The target is a DNA-binding protein from Paenibacillus, possibly a single domain of it. The site is a largely helical surface flanked by loops, with both hydrophobic and charged side chains. The binder is a nanobody, and numbering is sequential along each chain.

Target sequence: MLSRNELPNNLTAKNIHDFTNIKLRTVYDLMNKSPERGGIPDVFKIGKPLYAPRESFLRWWDEQQEVGRLHKTS

Starting nanobody: QVQLVESGGGLVQAGASLRLSCAASGSGASDLVGVIGWYRQAPGKQRELVAAIFTISDKTNYADSVKGRFTISRDRAKNMVYLQMNSLKPEDTAVYYCNFVASIRGVLYESWGQGTQVTVSS

Structure prediction before any mutation:
């Protein structure tokens, strides 16, 4: 598992898959989903591949981890 | 706004099995991003987490008291979450609630069902 500092400045779906272990198809769905519905924010396209800025992705990822902590048993 | 409805509760004898269902409906229910959980509350006790499933990874988490006996699962096509409860004990007696939590741009969204009663007799 890569550390946060080892991530590129702009992440492909494969980068996100490798970092999170989320299935690649789900990562594509999250990158195409609007932020208002819980998608990864600030996704942009250069040519065919989608990219997420590292800080936007990490902010989103931290939110998912925080929601997970709220569902931990005491 | 996501709405949750629990079903499948009832009265059973110790050692029996029961499956609870949680139906999700409303805007965004087919494509939830967040955590769906089962909580329970017995009379005079605090509500406690029983099991949770993370919608983006399908990772699960269980209370120690139910590990090996209860299984949480999802049917994405039907917008259903299930709690399979095996080897039930009288101490499992409680109202069971379905819950959904999401954080979207720093704002926490939470939905609860109305609950379904589970009673386990000795």
């Amino acid at each position: 598992m890569l550390s946060r500092n080892e991530l590129p400045n702009n992440l492909t779906a494969k980068n996100i898959h490798d970092f999170t272990n989320i299935k690649l198809r789900t990562v594509y769905d999250l990158m195409n989903k609007s932020p208002e519905r819980g998608g990864i924010p600030d996704v942009f396209k250069i040519g065919k591949p989608l990219y997420a800025p590292r800080e936007s992705f990490l902010r989103w990822w931290d939110e998912q981890q925080e929601v997970g902590r709220l569902h931990k048993t005491s | 706004q996501v709405q949750l409805v629990e079903s499948g509760g009832g009265l059973v004898q110790a050692g029996a099995s029961l499956r609870l269902s949680c139906a999700a409906s409303g805007s965004g229910a087919s494509d939830l991003v967040g955590v769906i959980g089962w909580y329970r509350q017995a009379p005079g006790k605090q509500r406690e987490l029983v099991a949770a499933i993370f919608t983006i990874s399908d990772k699960t988490n269980y209370a120690d008291s139910v590990k090996g006996r209860f299984t949480i699962s999802r049917d994405r096509a039907k917008n259903m979450v299930y709690l399979q409860m095996n080897s039930l004990k009288p101490e499992d007696t409680a109202v069971y609630y379905c819950n959904f939590v999401a954080s979207i741009r720093g704002v926490l969204y939470e939905s609860w069902g109305q609950g379904t009663q589970v009673t386990v007799s000795s």

Every structure and effect on binding described here is a computed estimate, and none was measured.

The first round combined I104R and R105Y in the binder's CDR3. Both original residues touched target E36, and R105 also formed a salt bridge with it and a backbone hydrogen bond to target E63. Predicted binding worsened. The variant could not be placed reliably. Losing the salt bridge may have hurt, but the two swaps cannot be separated.

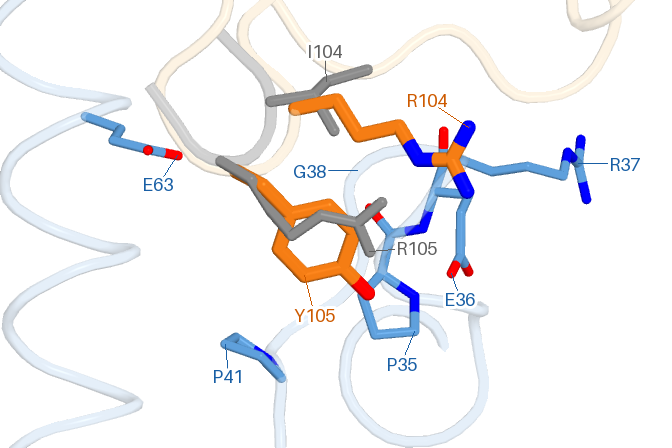
I104R and R105Y laid onto the earlier pose near target E36 and E63, with old side chains gray, new ones orange and target residues blue. The close-ups each come from a single predicted structure, whose polar contacts are dashed; some don't hold up in repeat predictions, and the text doesn't count them.

Next came V101P in CDR3, where valine rested against target V67 and H71. This variant was a weaker predicted binder than the starting design, with no dependable pose. Proline restricts the backbone and lacks an amide hydrogen, so it may have distorted the base of the loop.

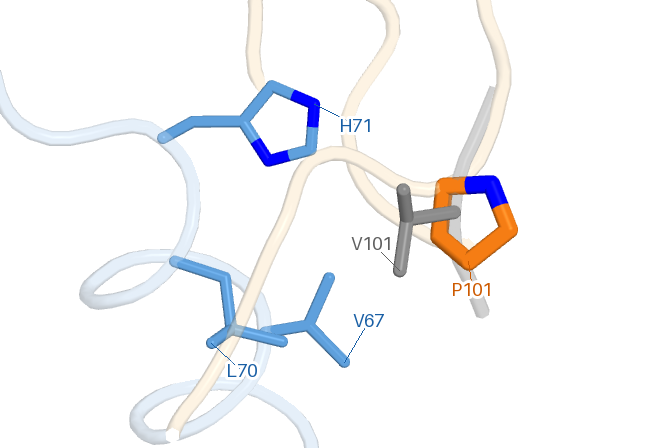
V101P laid onto the earlier pose beside target V67, L70 and H71.

V101R replaced the same valine, again beside target V67 and H71. When it was introduced, modelled binding improved, making this the best design so far. Arginine kept both contacts and added a hydrogen bond to the backbone of H71, plausibly because its long stem could cover the surface while its tip reached further. Elsewhere, binder D31 gained a salt bridge with target R37, while binder N99 and S103 lost their contacts with target H71 and E63, respectively.

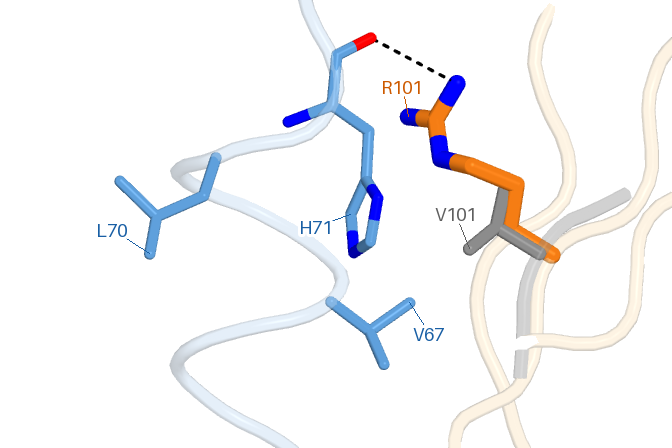
V101R with target V67, L70 and H71.

The following round paired V33S in CDR1 with R101S. Binder V33 lay against target L30, K33 and G38, and R101 against target V67 and H71. Incorporating both sharply reduced predicted affinity and left the placement uncertain. Two small serines probably gave up too much contact surface, though neither could be blamed individually.

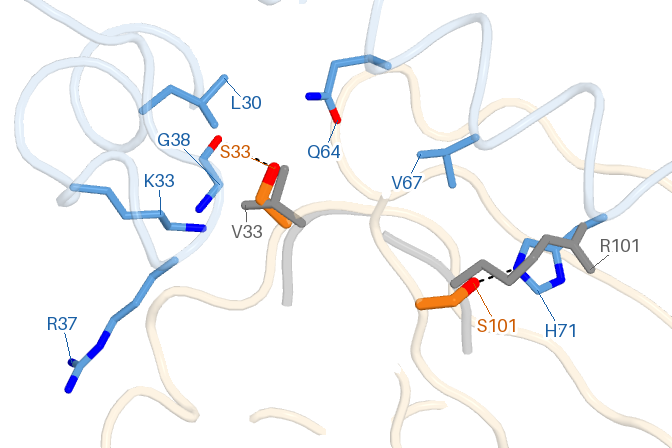
V33S and R101S with target L30, K33, V67 and H71.

I56H changed a CDR2 isoleucine nestled among target I22, L30, W60 and Q64. The sequence containing it was predicted to bind far more loosely, and no credible complex emerged. This mostly hydrophobic patch probably suits a branched aliphatic side chain much better than a flat, polar ring.

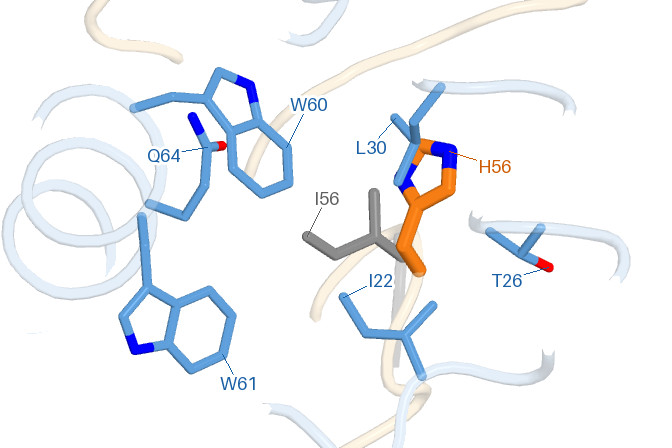
I56H laid onto the earlier pose among target I22, L30, W60 and Q64.

D31T replaced a CDR1 aspartate that formed salt bridges with target K33 and R37, plus a backbone hydrogen bond to K33. Computed binding went down, and the pose became unreliable. Threonine has no charge to offer these basic residues, which is the likely reason.

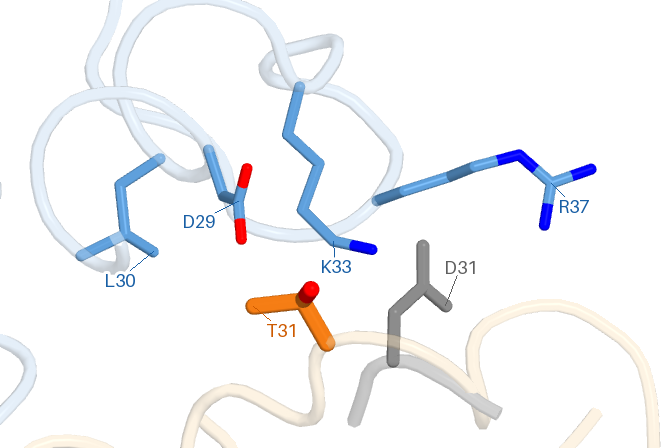
D31T with target D29, K33 and R37.

In CDR3, G106K added a side chain to a glycine whose backbone hydrogen-bonded to target E63. Predicted binding held, and the swap was not kept. The backbone bond survived, but lysine found no salt bridge. New contacts from binder S103 to target E63 and from binder L108 to target L70 brought no clear benefit.

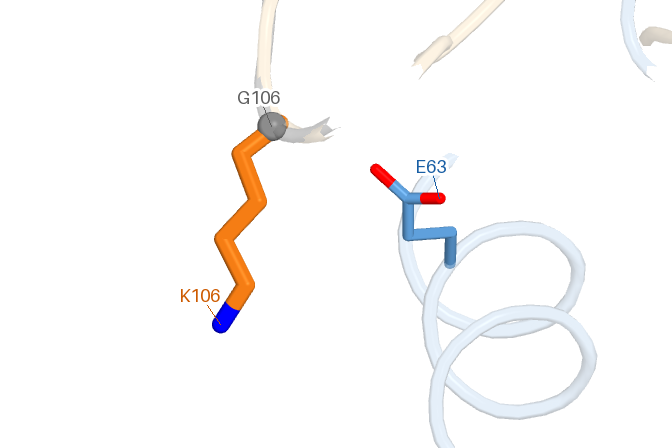
G106K beside target E63.

L108R altered a CDR3 leucine that had no consistent target contact in the best design so far. The variant was a stronger predicted binder and was carried forward. Arginine formed a salt bridge with target E66 and leaned against target L70, while binder S103 gained a hydrogen bond to target E63. A long, positive side chain seems well suited to a spot where an acid adjoins a hydrophobic residue.

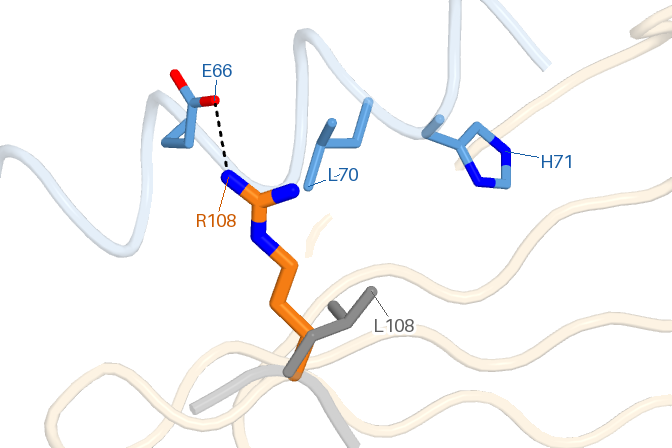
L108R with target E66, L70 and H71.

F54L trimmed a CDR2 phenylalanine lying over target G68. With it introduced, modelled binding was essentially unchanged, so phenylalanine stayed. Leucine still covered G68, suggesting that an aromatic ring was not essential, although binder R101 lost a hydrogen bond to the backbone of target L70.

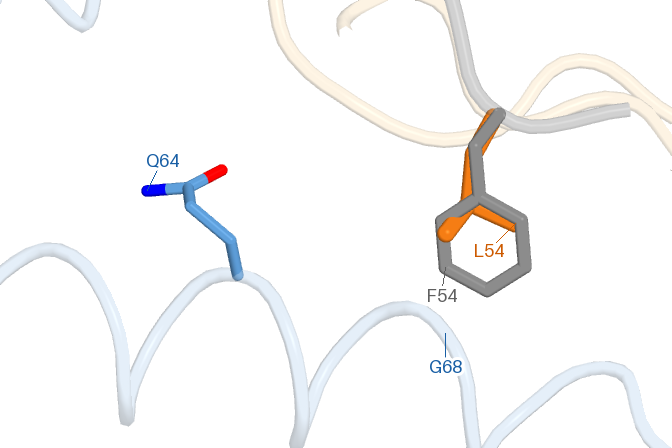
F54L with target Q64 and G68.

The next round brought together S57L in CDR2 and S103I in CDR3. Binder S57 had no lasting contact, while S103 hydrogen-bonded to target E63. Incorporating the pair greatly boosted predicted affinity, and both entered the best design so far. L57 met target I22, and I103 lay along target E63, E66 and V67.

Burying more nonpolar surface probably helped, though neither swap can take the credit alone. The interface also shifted. Binder V33 picked up contact with target L30 and binder F54 with target Q64, while binder L49 and R101 left target H71, and binder D31 moved close to the like-charged target D29.

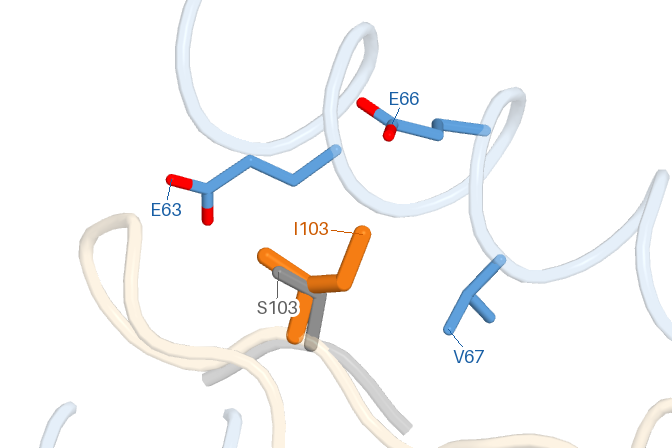
S103I against target E63, E66 and V67.

R101V then restored the original valine where arginine now touched only target L70. This sequence was predicted to bind about as tightly, and R101 was retained. Valine contacted target H71, as did binder Y39, which also hydrogen-bonded to it, but binder R108 lost its salt bridge with target E66. These changes may have cancelled out, so arginine's earlier advantage appears to have depended on its surroundings.

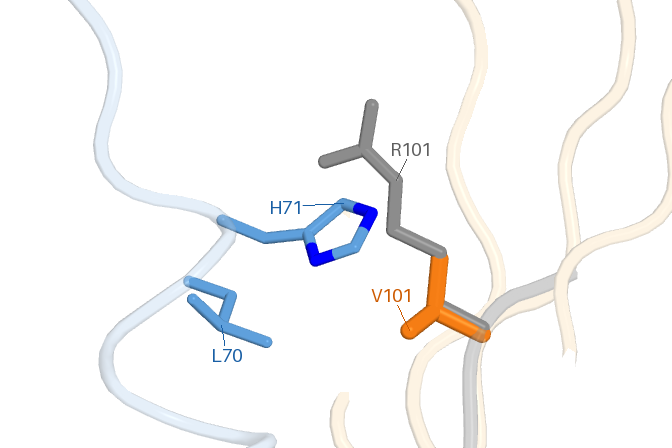
R101V with target L70 and H71.

I103R put a charge on the position lying along target E63, E66 and V67. Computed binding stayed put, and the swap was dropped. Arginine still touched both glutamates and formed a salt bridge with E66, but it no longer reached V67. It seems to have traded a hydrophobic contact for a charged one of similar worth.

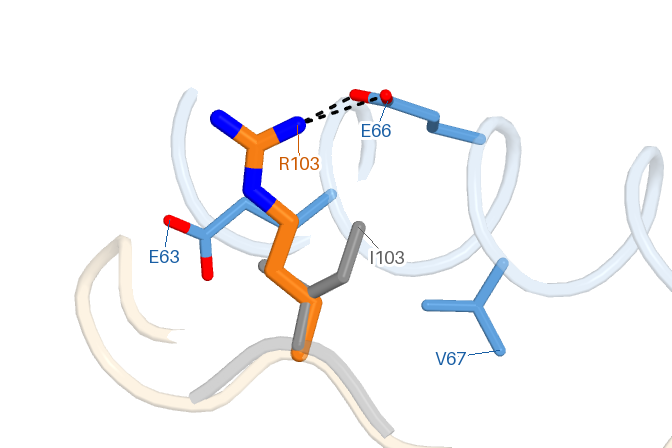
I103R with target E63, E66 and V67.

V33S was then tried alone, removing the valine that sat against target L30, K33 and G38. Predicted binding worsened. Serine hydrogen-bonded to target K33 but gave up the close packing, and binder framework residue R76 lost a salt bridge with target D29. One polar bond apparently could not replace valine's fit.

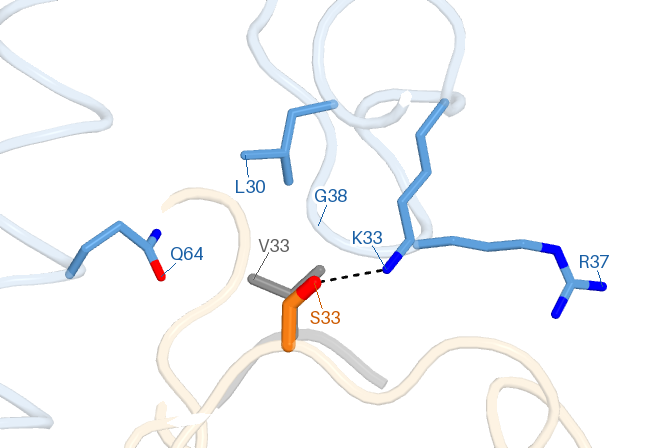
V33S with target L30, K33 and G38.

S30D changed a CDR1 serine that made backbone hydrogen bonds with target K33 and R37. The variant was no different in predicted binding from the best design so far, which kept its serine. Aspartate formed a salt bridge with R37 in place of those bonds, probably an even exchange.

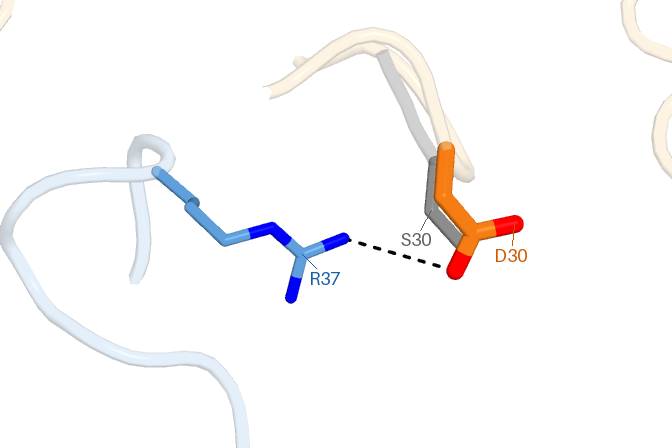
S30D beside target R37.

I103K returned to the isoleucine along target E63, E66 and V67. When lysine was introduced, modelled binding was left much the same, and isoleucine remained. Like arginine, lysine paired with E66 and lost V67, supporting the idea that this position accepts either kind of interaction.

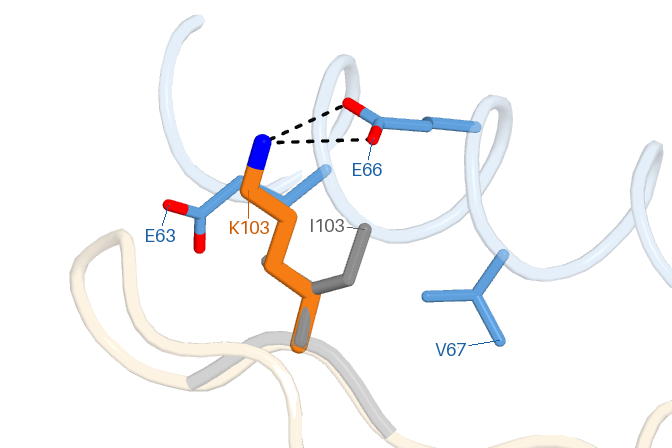
I103K with target E63, E66 and V67.

I104Y enlarged a CDR3 residue that touched target E36. Incorporating it did not appreciably alter predicted affinity, and it was set aside. Tyrosine spread across target E36, R37 and G38, but the contacts do not explain why this wider reach brought no gain.

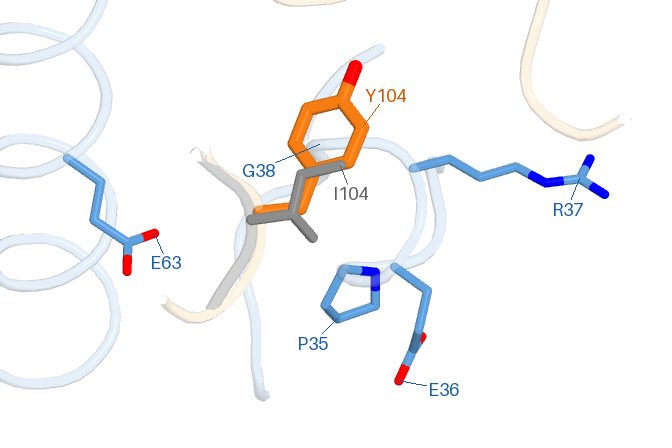
I104Y along target E36, R37 and G38.

Another round combined V33L with L57F. Binder V33 rested on target L30, K33 and G38, and binder L57 on target I22. The sequence containing both was predicted to bind more loosely and was not adopted. L33 kept the same neighbours, and F57 reached target W61 as well as I22. However, binder I56 lost target L30, and binder D31 lost its backbone bond to target K33 while gaining a salt bridge with target R37. The extra bulk may have nudged the loops out of place, though either swap could be responsible.

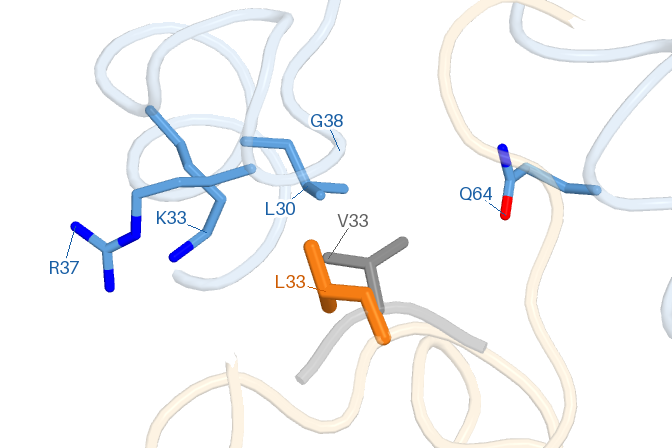
V33L with target L30, K33 and G38.

The best design overall carried S57L, V101R, S103I and L108R. It was predicted to bind far better than the starting nanobody, with a confidently modelled interface.

Final nanobody: QVQLVESGGGLVQAGASLRLSCAASGSGASDLVGVIGWYRQAPGKQRELVAAIFTILDKTNYADSVKGRFTISRDRAKNMVYLQMNSLKPEDTAVYYCNFRAIIRGVRYESWGQGTQVTVSS

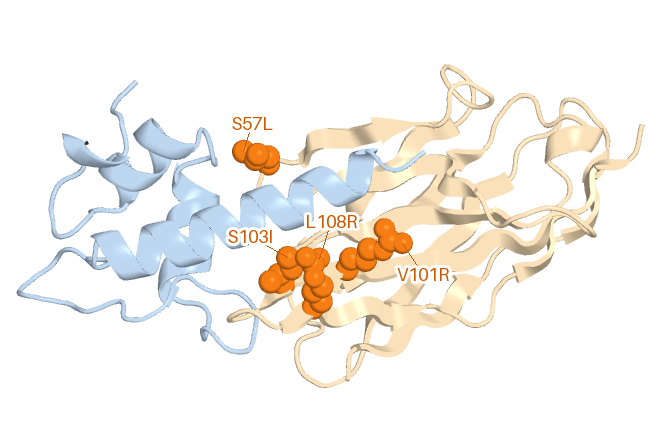
The final complex, with the target pale blue, the binder pale orange and side chains that differ from the start as orange spheres.

For this target, the predictions favor well-fitted hydrophobic contacts bordered by complementary charges. Binder position 56 prefers isoleucine among target I22, L30, W60 and Q64, and position 33 prefers valine against target L30, K33 and G38. Leucine at 57, beside target I22, and isoleucine at 103, beside target V67, were favored as a pair, although 103 also accepts a long basic residue that reaches target E66. Position 54 can cover target G68 with either phenylalanine or leucine, and 101 accommodates arginine or valine near target L70 and H71.

Around these contacts, the predictions favor aspartate at binder 31 for target K33 and arginine at 108 for target E66. Arginine at 105, facing target E36, seems worth keeping, though it was never changed alone. They argue against histidine at 56, serine at 33, threonine at 31, proline at 101, and enlarging 33 and 57 together. An added salt bridge that merely replaces an existing contact is expected to gain little.